The target was a cupin from Pseudomonadota, possibly a single domain of the protein.

Target sequence: MLLPHITTDEHGHSLLGEVDLNMEPLGGFGGRDATYFRRIQAATQDVEYWRIGHALPGHFVDFAPTGASTFFAVFSGQMHMTVSNGESVQLARGDMMLAQDIAGQGHMTRFIGQEPCTYLMITMPGGFK

Starting minibinder: MTFKDLKNIDKLSKESLKLRIKILIKIYKESAEEGDSPYAIKFRERIAFRIDILIEAYKKKKN

Structure prediction before any mutation:
Amino acid sequence: MLLPHITTDEHGHSLLGEVDLNMEPLGGFGGRDATYFRRIQAATQDVEYWRIGHALPGHFVDFAPTGASTFFAVFSGQMHMTVSNGESVQLARGDMMLAQDIAGQGHMTRFIGQEPCTYLMITMPGGFK
Amino acid sequence: MTFKDLKNIDKLSKESLKLRIKILIKIYKESAEEGDSPYAIKFRERIAFRIDILIEAYKKKKN
Repeated sequence: MLLPHITTDEHGHSLLGEVDLNMEPLGGFGGRDATYFRRIQAATQDVEYWRIGHALPGHFVDFAPTGASTFFAVFSGQMHMTVSNGESVQLARGDMMLAQDIAGQGHMTRFIGQEPCTYLMITMPGGFK
Repeated sequence: MTFKDLKNIDKLSKESLKLRIKILIKIYKESAEEGDSPYAIKFRERIAFRIDILIEAYKKKKN
């Protein structure tokens, strides 16, 4: 499963690309038989904390780094992210992305449309596996 | 606009300022294509203010 991915280059510029979650059959979990879980595919990550965000349309966060590897999932509304070279990704209901621009210029986030954006934000200070 | 945003402008090179101005103008135009809700109009006012500040910084910045 490919997600939008933001990284930082050697010059401190944020870059937009893609990352593979490497979805694998859920198995060997809790000592259970892997055959029992083969119908579930999963990507598993260590988490520091998570947050439900609720942002009104027109709000924005100017260019800033994330501080930690951060996963976003949108439940409603629209989130728009722009990187240093002007490339962008727009996220709506059901969309996900990974931000790893932990230093440098970072990216700009704006909330667009006419509906509030409700989203999940998860920090992963150990990075992304 | 926050005080934090204003403080960081001095750290940008002249080339980075030029690029940031171009990108904010693009974002302004994208917002205009989305329509003129009260939210979008206020967003564009804030972006235009930032563009003006960045243009003044660009003019003062040595190469």

Every structure and binding outcome here was predicted by computation, not measured.

## Step 1: position 23

Relative to the starting design, the first reference, Ile23Tyr was predicted to bind far worse. Ile23, in binder helix 2, had rested against target Phe63, Asn85 and Gly86. The variant could not be placed reliably, perhaps because that site lacked room for an aromatic ring.

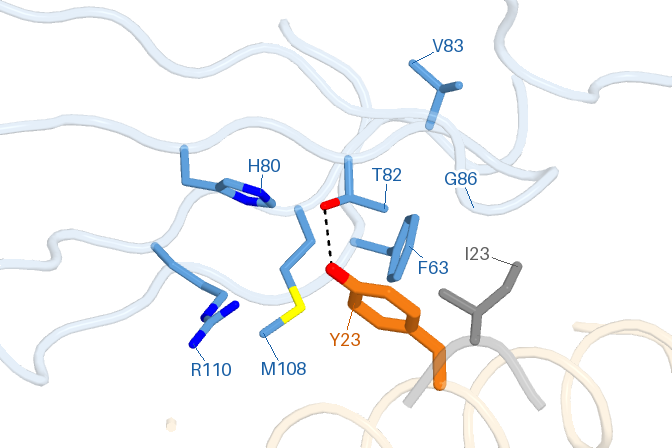
Ile23Tyr near target Phe63, Thr82 and Gly86, with the old side chain gray, the new one orange and target residues blue. Each close-up shows one of several predicted models, with close polar atoms joined by dashes; the text counts only contacts that most of the models share.

## Step 2: positions 43 and 46

Phe43Thr with Arg46Met, both in helix 3, weakened predicted binding. Phe43 had spanned target Phe60, Met108 and Arg110. Threonine kept Phe60 and hydrogen-bonded to the target's Gly58 backbone, while Met46 touched Phe60 as arginine had. Losing the ring's broad coverage was a plausible cause, though neither substitution was tested alone.

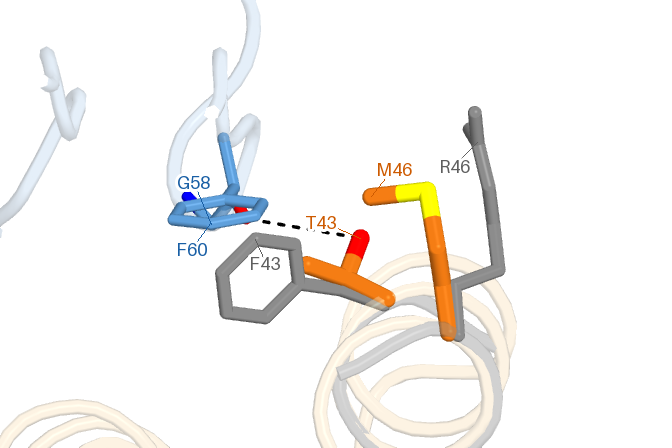
Phe43Thr and Arg46Met by target Gly58 and Phe60, with the old binder laid onto the new pose.

## Step 3: position 20

Introduced into helix 2, Arg20Met compromised predicted affinity and left the binding mode uncertain. Arginine had lain against target Phe63 and hydrogen-bonded to target Gln105. Methionine offers a long nonpolar chain but no comparable polar tip.

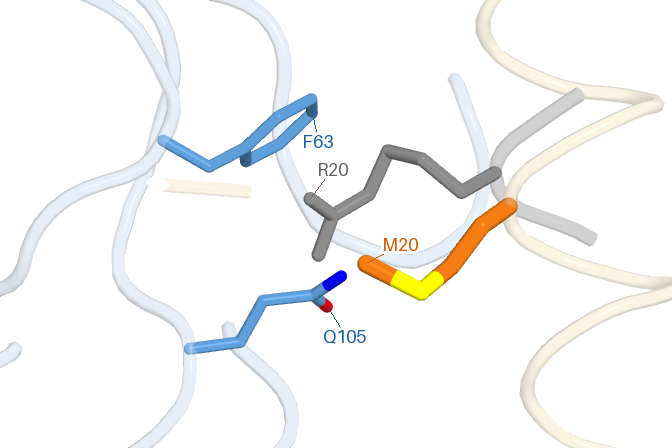
Arg20Met beside target Phe63 and Gln105.

## Step 4: position 34

Upon Glu34Met in helix 2, the complex was predicted to form more readily, and this variant became the reference. Glutamate's salt bridge with target Arg110 gave way to glancing contact with target Gly58 and Gln114. Binder Leu24 reached target Met108, but other helix 2 contacts lapsed, so the gain had no clear explanation. Binder Glu30 paired with Arg110 in this design, which may have made Glu34 dispensable.

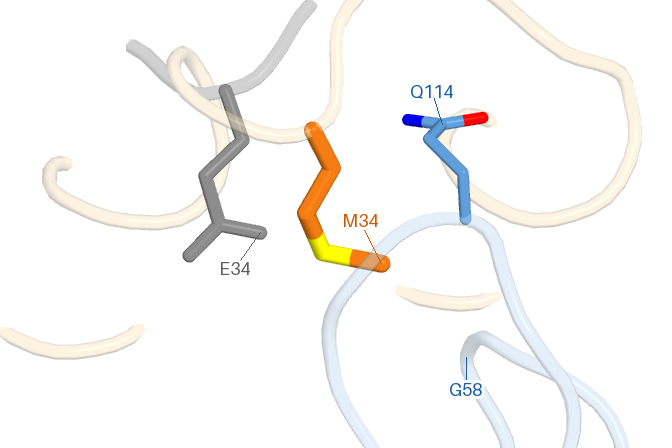
Glu34Met near target Gly58 and Gln114, with the old binder laid onto the new pose.

## Step 5: positions 20, 30, 39 and 43

Compared with the reference, Arg20Glu, Glu30Leu, Tyr39Asn and Phe43Met together were expected to bind far worse, and no dependable complex emerged. The original residues had engaged target Phe63 (Arg20), Arg110 (Glu30), Leu56 and Pro57 (Tyr39), and Gly58, Phe60 and Arg110 (Phe43). A salt bridge and the aromatic surfaces went at once, so no single cause could be assigned.

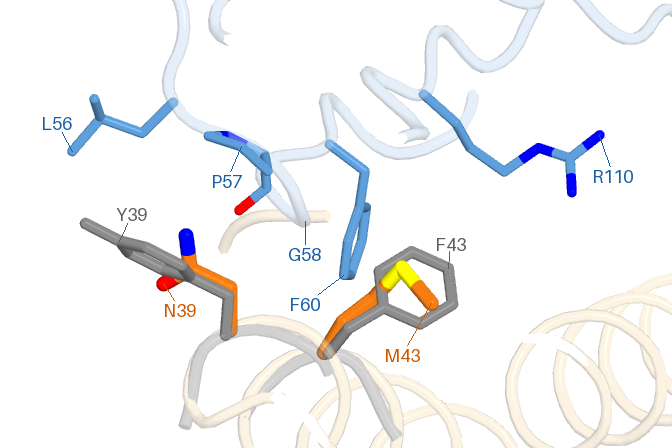
Phe43Met and Tyr39Asn near target Pro57, Phe60 and Arg110, with the variant laid onto the earlier pose.

## Step 6: positions 20 and 43

Arg20Lys with Phe43Tyr greatly weakened predicted binding, leaving the binder without a trustworthy placement. Both substitutions were conservative, but lysine lacks the flat guanidinium group that suits a ring such as target Phe63, and tyrosine adds a hydroxyl near target Gly58, Phe60 and Arg110. Either could have been responsible.

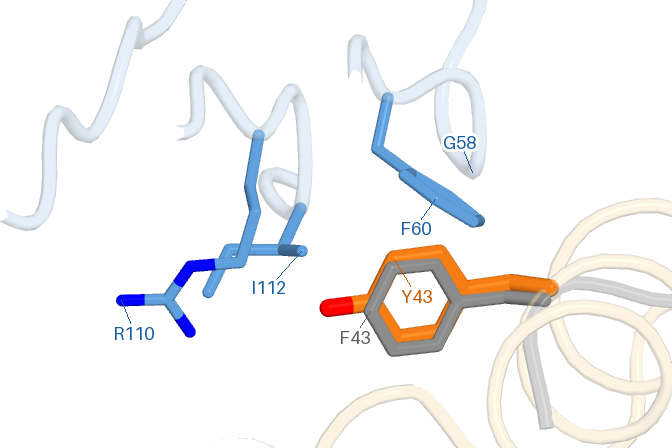
Phe43Tyr among target Gly58, Phe60, Arg110 and Ile112.

## Step 7: positions 12, 39, 43 and 50

Introduced together, Leu12Lys, Tyr39Met, Phe43His and Arg50Lys severely compromised predicted affinity, and the modelled complex was unreliable. Leu12, in a binder loop, had touched target Gln105, and Tyr39 had covered target Leu56 and Pro57. Phe43 and Arg50 had both leaned on target Phe60, with Arg50 also salt-bridged to target Asp62. Histidine and lysine may have covered that ring less well, though the effects were inseparable.

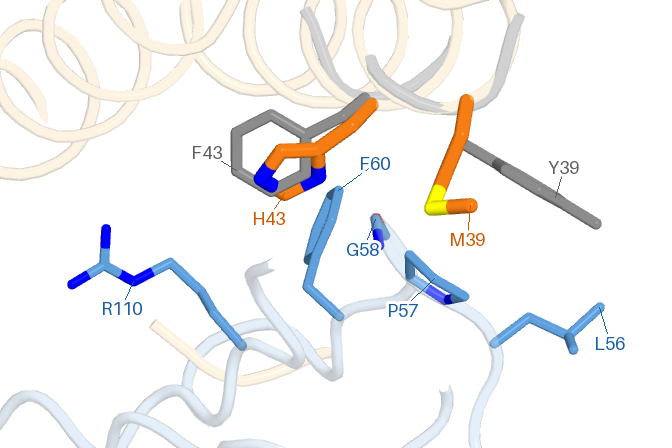
Phe43His and Tyr39Met near target Leu56, Pro57 and Phe60, with the variant laid onto the earlier pose.

## Step 8: positions 23 and 46

With Ile23Val and Arg46Asn, the modelled complex formed more readily, and both were carried into the reference. Ile23 had by then touched only target Gly86, whereas valine also reached target Phe63. Asn46 preserved the contact with target Phe60, and binder Met34 and Phe43 both picked up target Ile112. Shorter side chains may have let the helices seat more snugly, but the credit belonged to the pair.

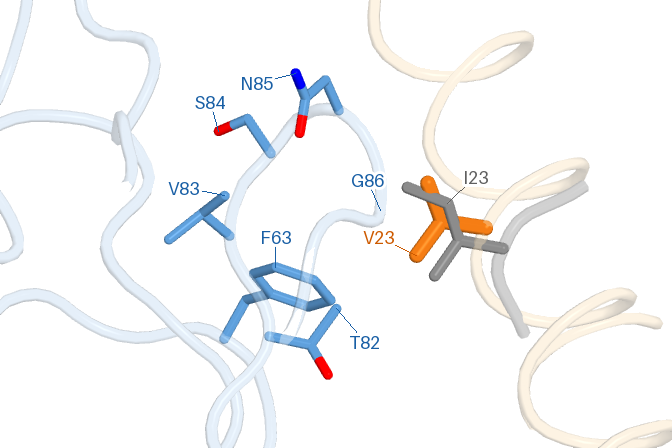
Ile23Val beside target Phe63, Asn85 and Gly86.

## Step 9: positions 12, 19, 34 and 50

Against the reference, Leu12Trp, Leu19Tyr, Met34Glu and Arg50Ile were predicted to bind far worse, with no credible docking arrangement. Large rings replaced leucines near target Gln105, Ser84 and Asn85, and a charge replaced the methionine against target Ile112. Isoleucine also could not supply Arg50's salt bridge to target Asp62. Any of these might have contributed.

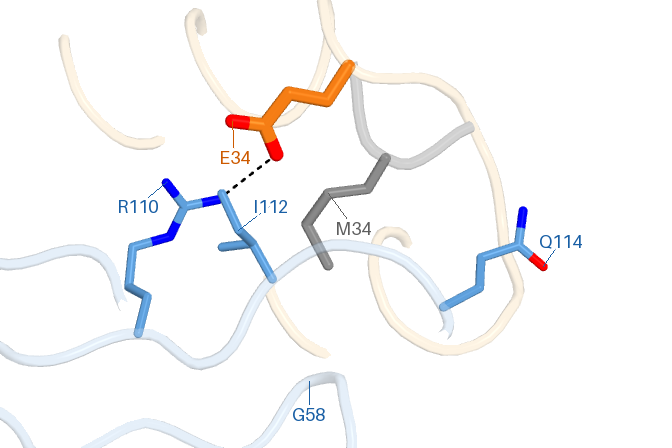
Met34Glu near target Arg110, Ile112 and Gln114.

## Step 10: position 23

Val23Thr sharply weakened predicted binding. Threonine retained valine's contacts with target Phe63 and Gly86 and added a hydrogen bond to the target's Ser84 backbone. Binder Ser16 and Arg20 gained hydrogen bonds too, so the contacts did not account for the loss. Since threonine and valine are nearly the same shape, the likely cost was burying a hydroxyl in a site suited to hydrocarbon.

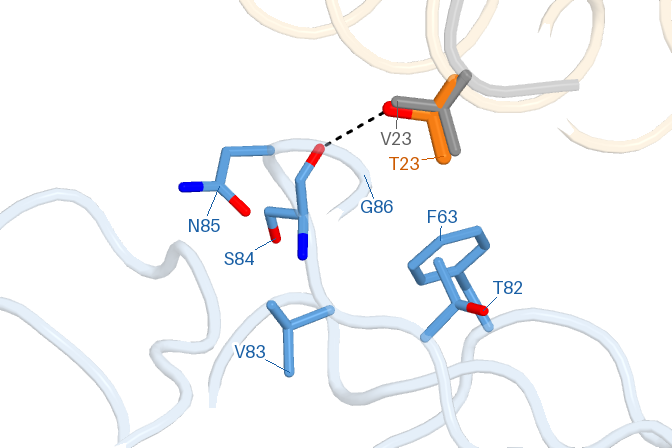
Val23Thr beside target Phe63, Ser84 and Gly86.

## Step 11: positions 7, 16, 39 and 52

Introduced into the binder, Lys7Phe, Ser16Asp, Tyr39Ala and Asp52Lys improved predicted affinity, and all entered the reference. Ser16, in helix 2, had hydrogen-bonded to target Gln105. Aspartate kept that bond and also nestled against and hydrogen-bonded to target His13, while binder Arg20 bonded to Gln105. Ala39 only grazed target Pro57, which tyrosine had covered, and positions 7 and 52 had no lasting target contact before or after. Asp16 was the most visible candidate for the gain, but was never isolated.

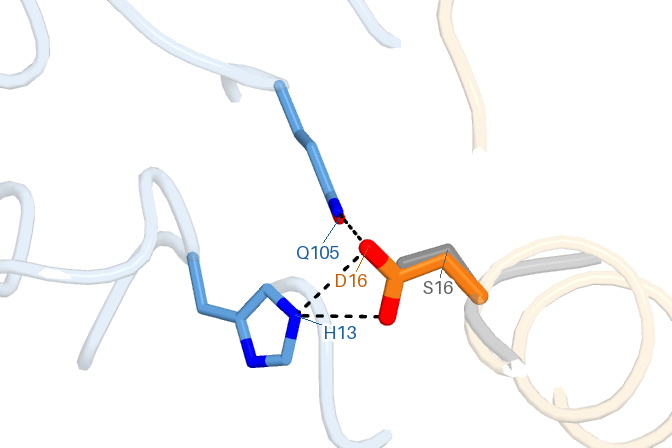
Ser16Asp with target His13 and Gln105.

## Step 12: positions 26, 39, 47 and 50

Upon Lys26Leu, Ala39Leu, Ile47Thr and Arg50Met, the complex was predicted to form far less readily, and its geometry was uncertain. Lys26 had hydrogen-bonded to the target's Gly86 backbone and Arg50 had paired with target Asp62, roles that nonpolar side chains cannot fill. Threonine also added polarity where Ile47 had met target Phe60. The blame could not be apportioned.

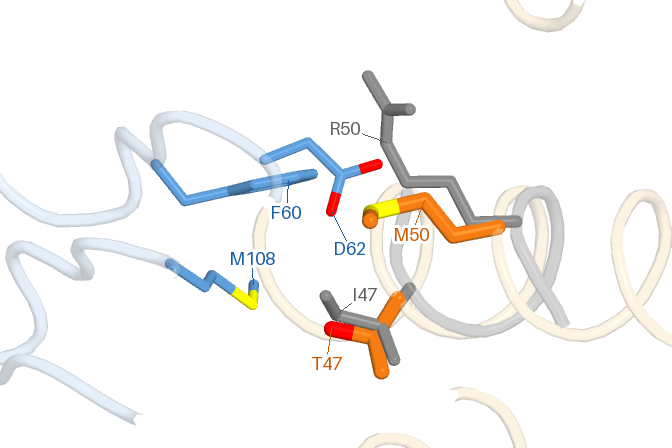
Arg50Met and Ile47Thr near target Phe60, Asp62 and Met108, with the variant laid onto the earlier pose.

## Step 13: position 27

Relative to the reference, Ile27Leu in helix 2 was expected to bind worse. Isoleucine had fitted against the target's strand residues Thr82, Met108 and Arg110. Leucine missed Met108, and binder Phe43 lost target Gly58 and Ile112. As the side chains are isomers, shape evidently mattered here beyond hydrophobicity.

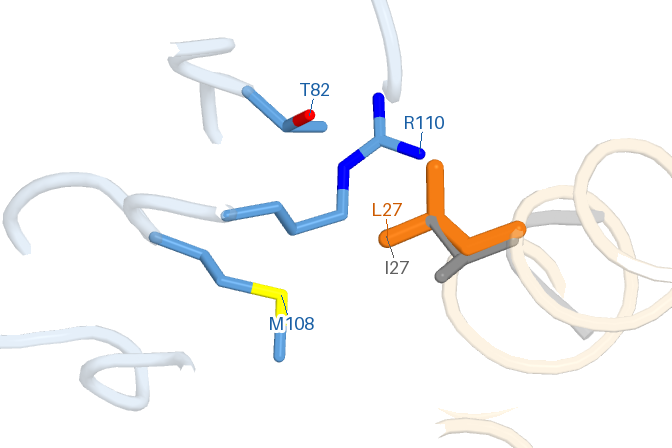
Ile27Leu against target Thr82, Met108 and Arg110.

## Step 14: position 19

Leu19Gln left predicted binding about unchanged and was not carried forward. Leucine's contact with target Asn85 became a hydrogen bond to that residue's backbone, apparently an even exchange between helix 2 and this target loop.

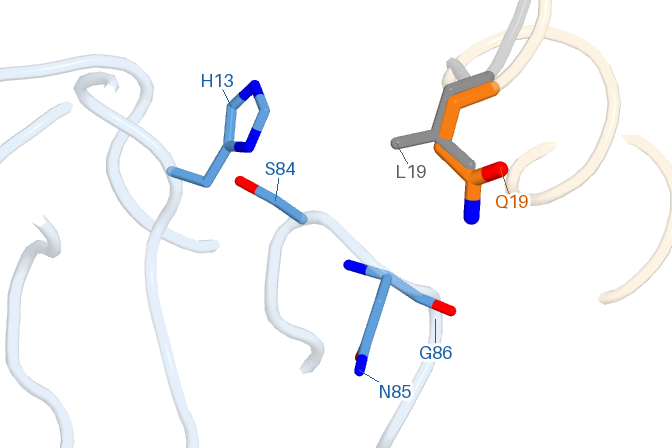
Leu19Gln near target Ser84, Asn85 and Gly86.

## Step 15: positions 20, 26, 34 and 50

Introduced as a set, Arg20Leu, Lys26Glu, Met34Glu and Arg50Gln badly compromised predicted affinity, and no convincing complex was modelled. They removed the side chains that had bonded to target Gln105, Gly86 and Asp62, along with the methionine against target Ile112. The binder also became much more negative, so individual causes remained unresolved.

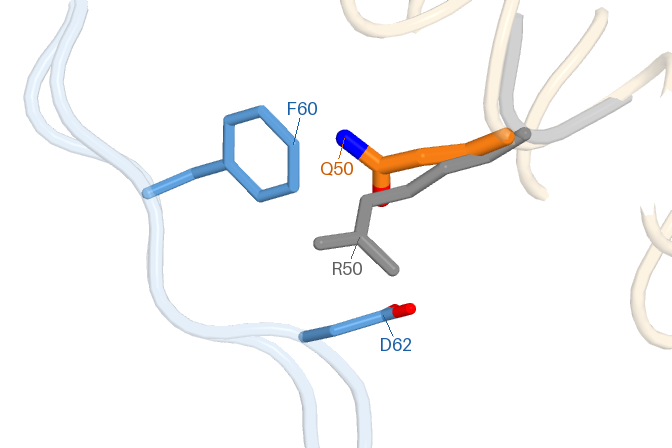
Arg50Gln near target Phe60 and Asp62, with the variant laid onto the earlier pose.

## Step 16: position 20

With Arg20Asn, the modelled complex formed far less readily. Asparagine still hydrogen-bonded to target Gln105 but no longer reached target Phe63. The binder shifted, gaining some contacts along helix 2 while its Leu12 and Asp16 lost their interactions with Gln105. Together with Arg20Met, this suggested that the position needed both arginine's length and its polar end.

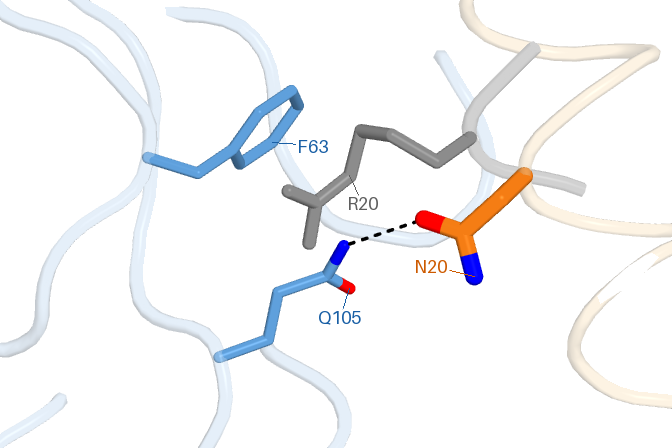
Arg20Asn beside target Phe63 and Gln105.

## Step 17: positions 19, 23, 24 and 27

Compared with the reference, Leu19Met, Val23Ile, Leu24Arg and Ile27Asp were predicted to bind far worse. Met19 and Ile23 kept their predecessors' contacts, while Arg24 and Asp27 formed salt bridges with target Asp62 and Arg110, respectively. However, Ile27's fit against target Thr82 and Met108 disappeared, as did binder Lys26's hydrogen bond. Burying charges in the middle of the interface may have cost more than the bridges returned, though neither was tested separately.

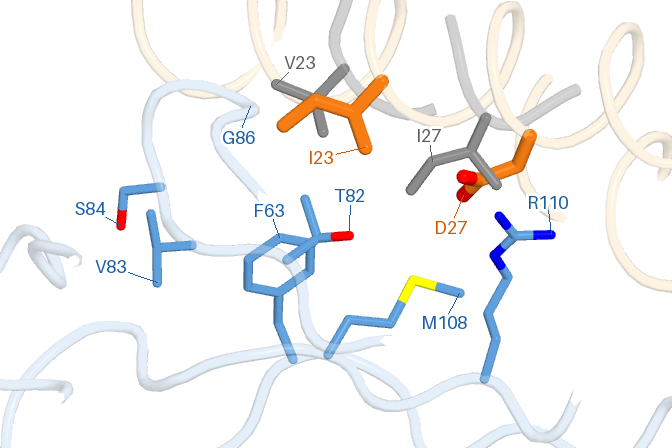
Val23Ile and Ile27Asp near target Phe63, Thr82, Met108 and Arg110.

## Step 18: position 43

Phe43Trp greatly weakened predicted binding. Tryptophan kept target Gly58, Phe60 and Arg110 but lost target Ile112, and binder Ile27 came away from target Met108. The larger ring probably disturbed a close fit shared by helices 2 and 3.

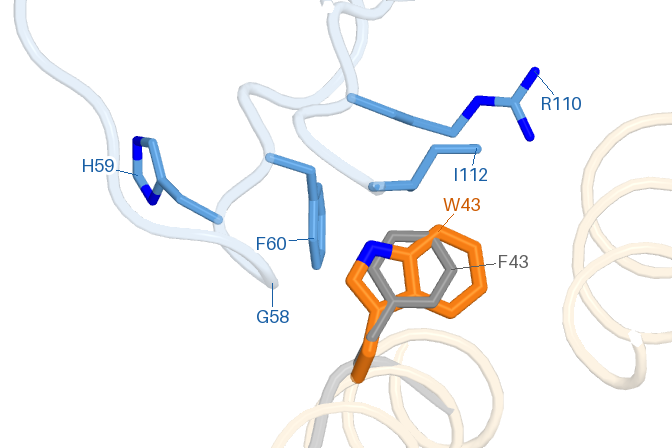
Phe43Trp among target Gly58, Phe60, Arg110 and Ile112.

## The final design

The best design was the reference from step 11, carrying Lys7Phe, Ser16Asp, Ile23Val, Glu34Met, Tyr39Ala, Arg46Asn and Asp52Lys. It was predicted to bind far better than the start, with a confidently modelled interface.

Final sequence: MTFKDLFNIDKLSKEDLKLRIKVLIKIYKESAEMGDSPAAIKFRENIAFRIKILIEAYKKKKN

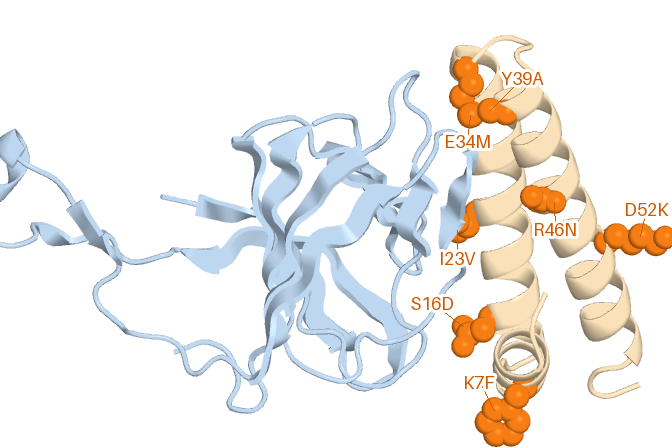
The final complex, with the target pale blue, the binder pale orange and side chains differing from the start as orange spheres.

## What the predictions favored

The predictions favored a closely fitted nonpolar center on binder helices 2 and 3: phenylalanine at 43 against target Gly58, Phe60, Arg110 and Ile112, isoleucine at 27 against target Thr82, Met108 and Arg110, and a small aliphatic residue at 23 against target Phe63 and Gly86. Methionine was preferred to glutamate at 34, near target Ile112.

Around that center, they favored arginine at binder position 20, spanning target Phe63 and Gln105. The best design also paired binder Asp16 with target His13 and Gln105, Lys26 with the target's Gly86 backbone, Glu30 with target Arg110, and Arg50 with target Asp62, while binder Ile47 met target Phe60. These were only changed in groups, so their individual worth was less certain. Binder position 19 accepted glutamine, and shorter residues were tolerated at 39 and 46.

The predictions disfavored added ring bulk at binder positions 23 and 43, altered branching at 27, replacement of Arg20, and polar groups in the center, even when those groups made new hydrogen bonds or salt bridges.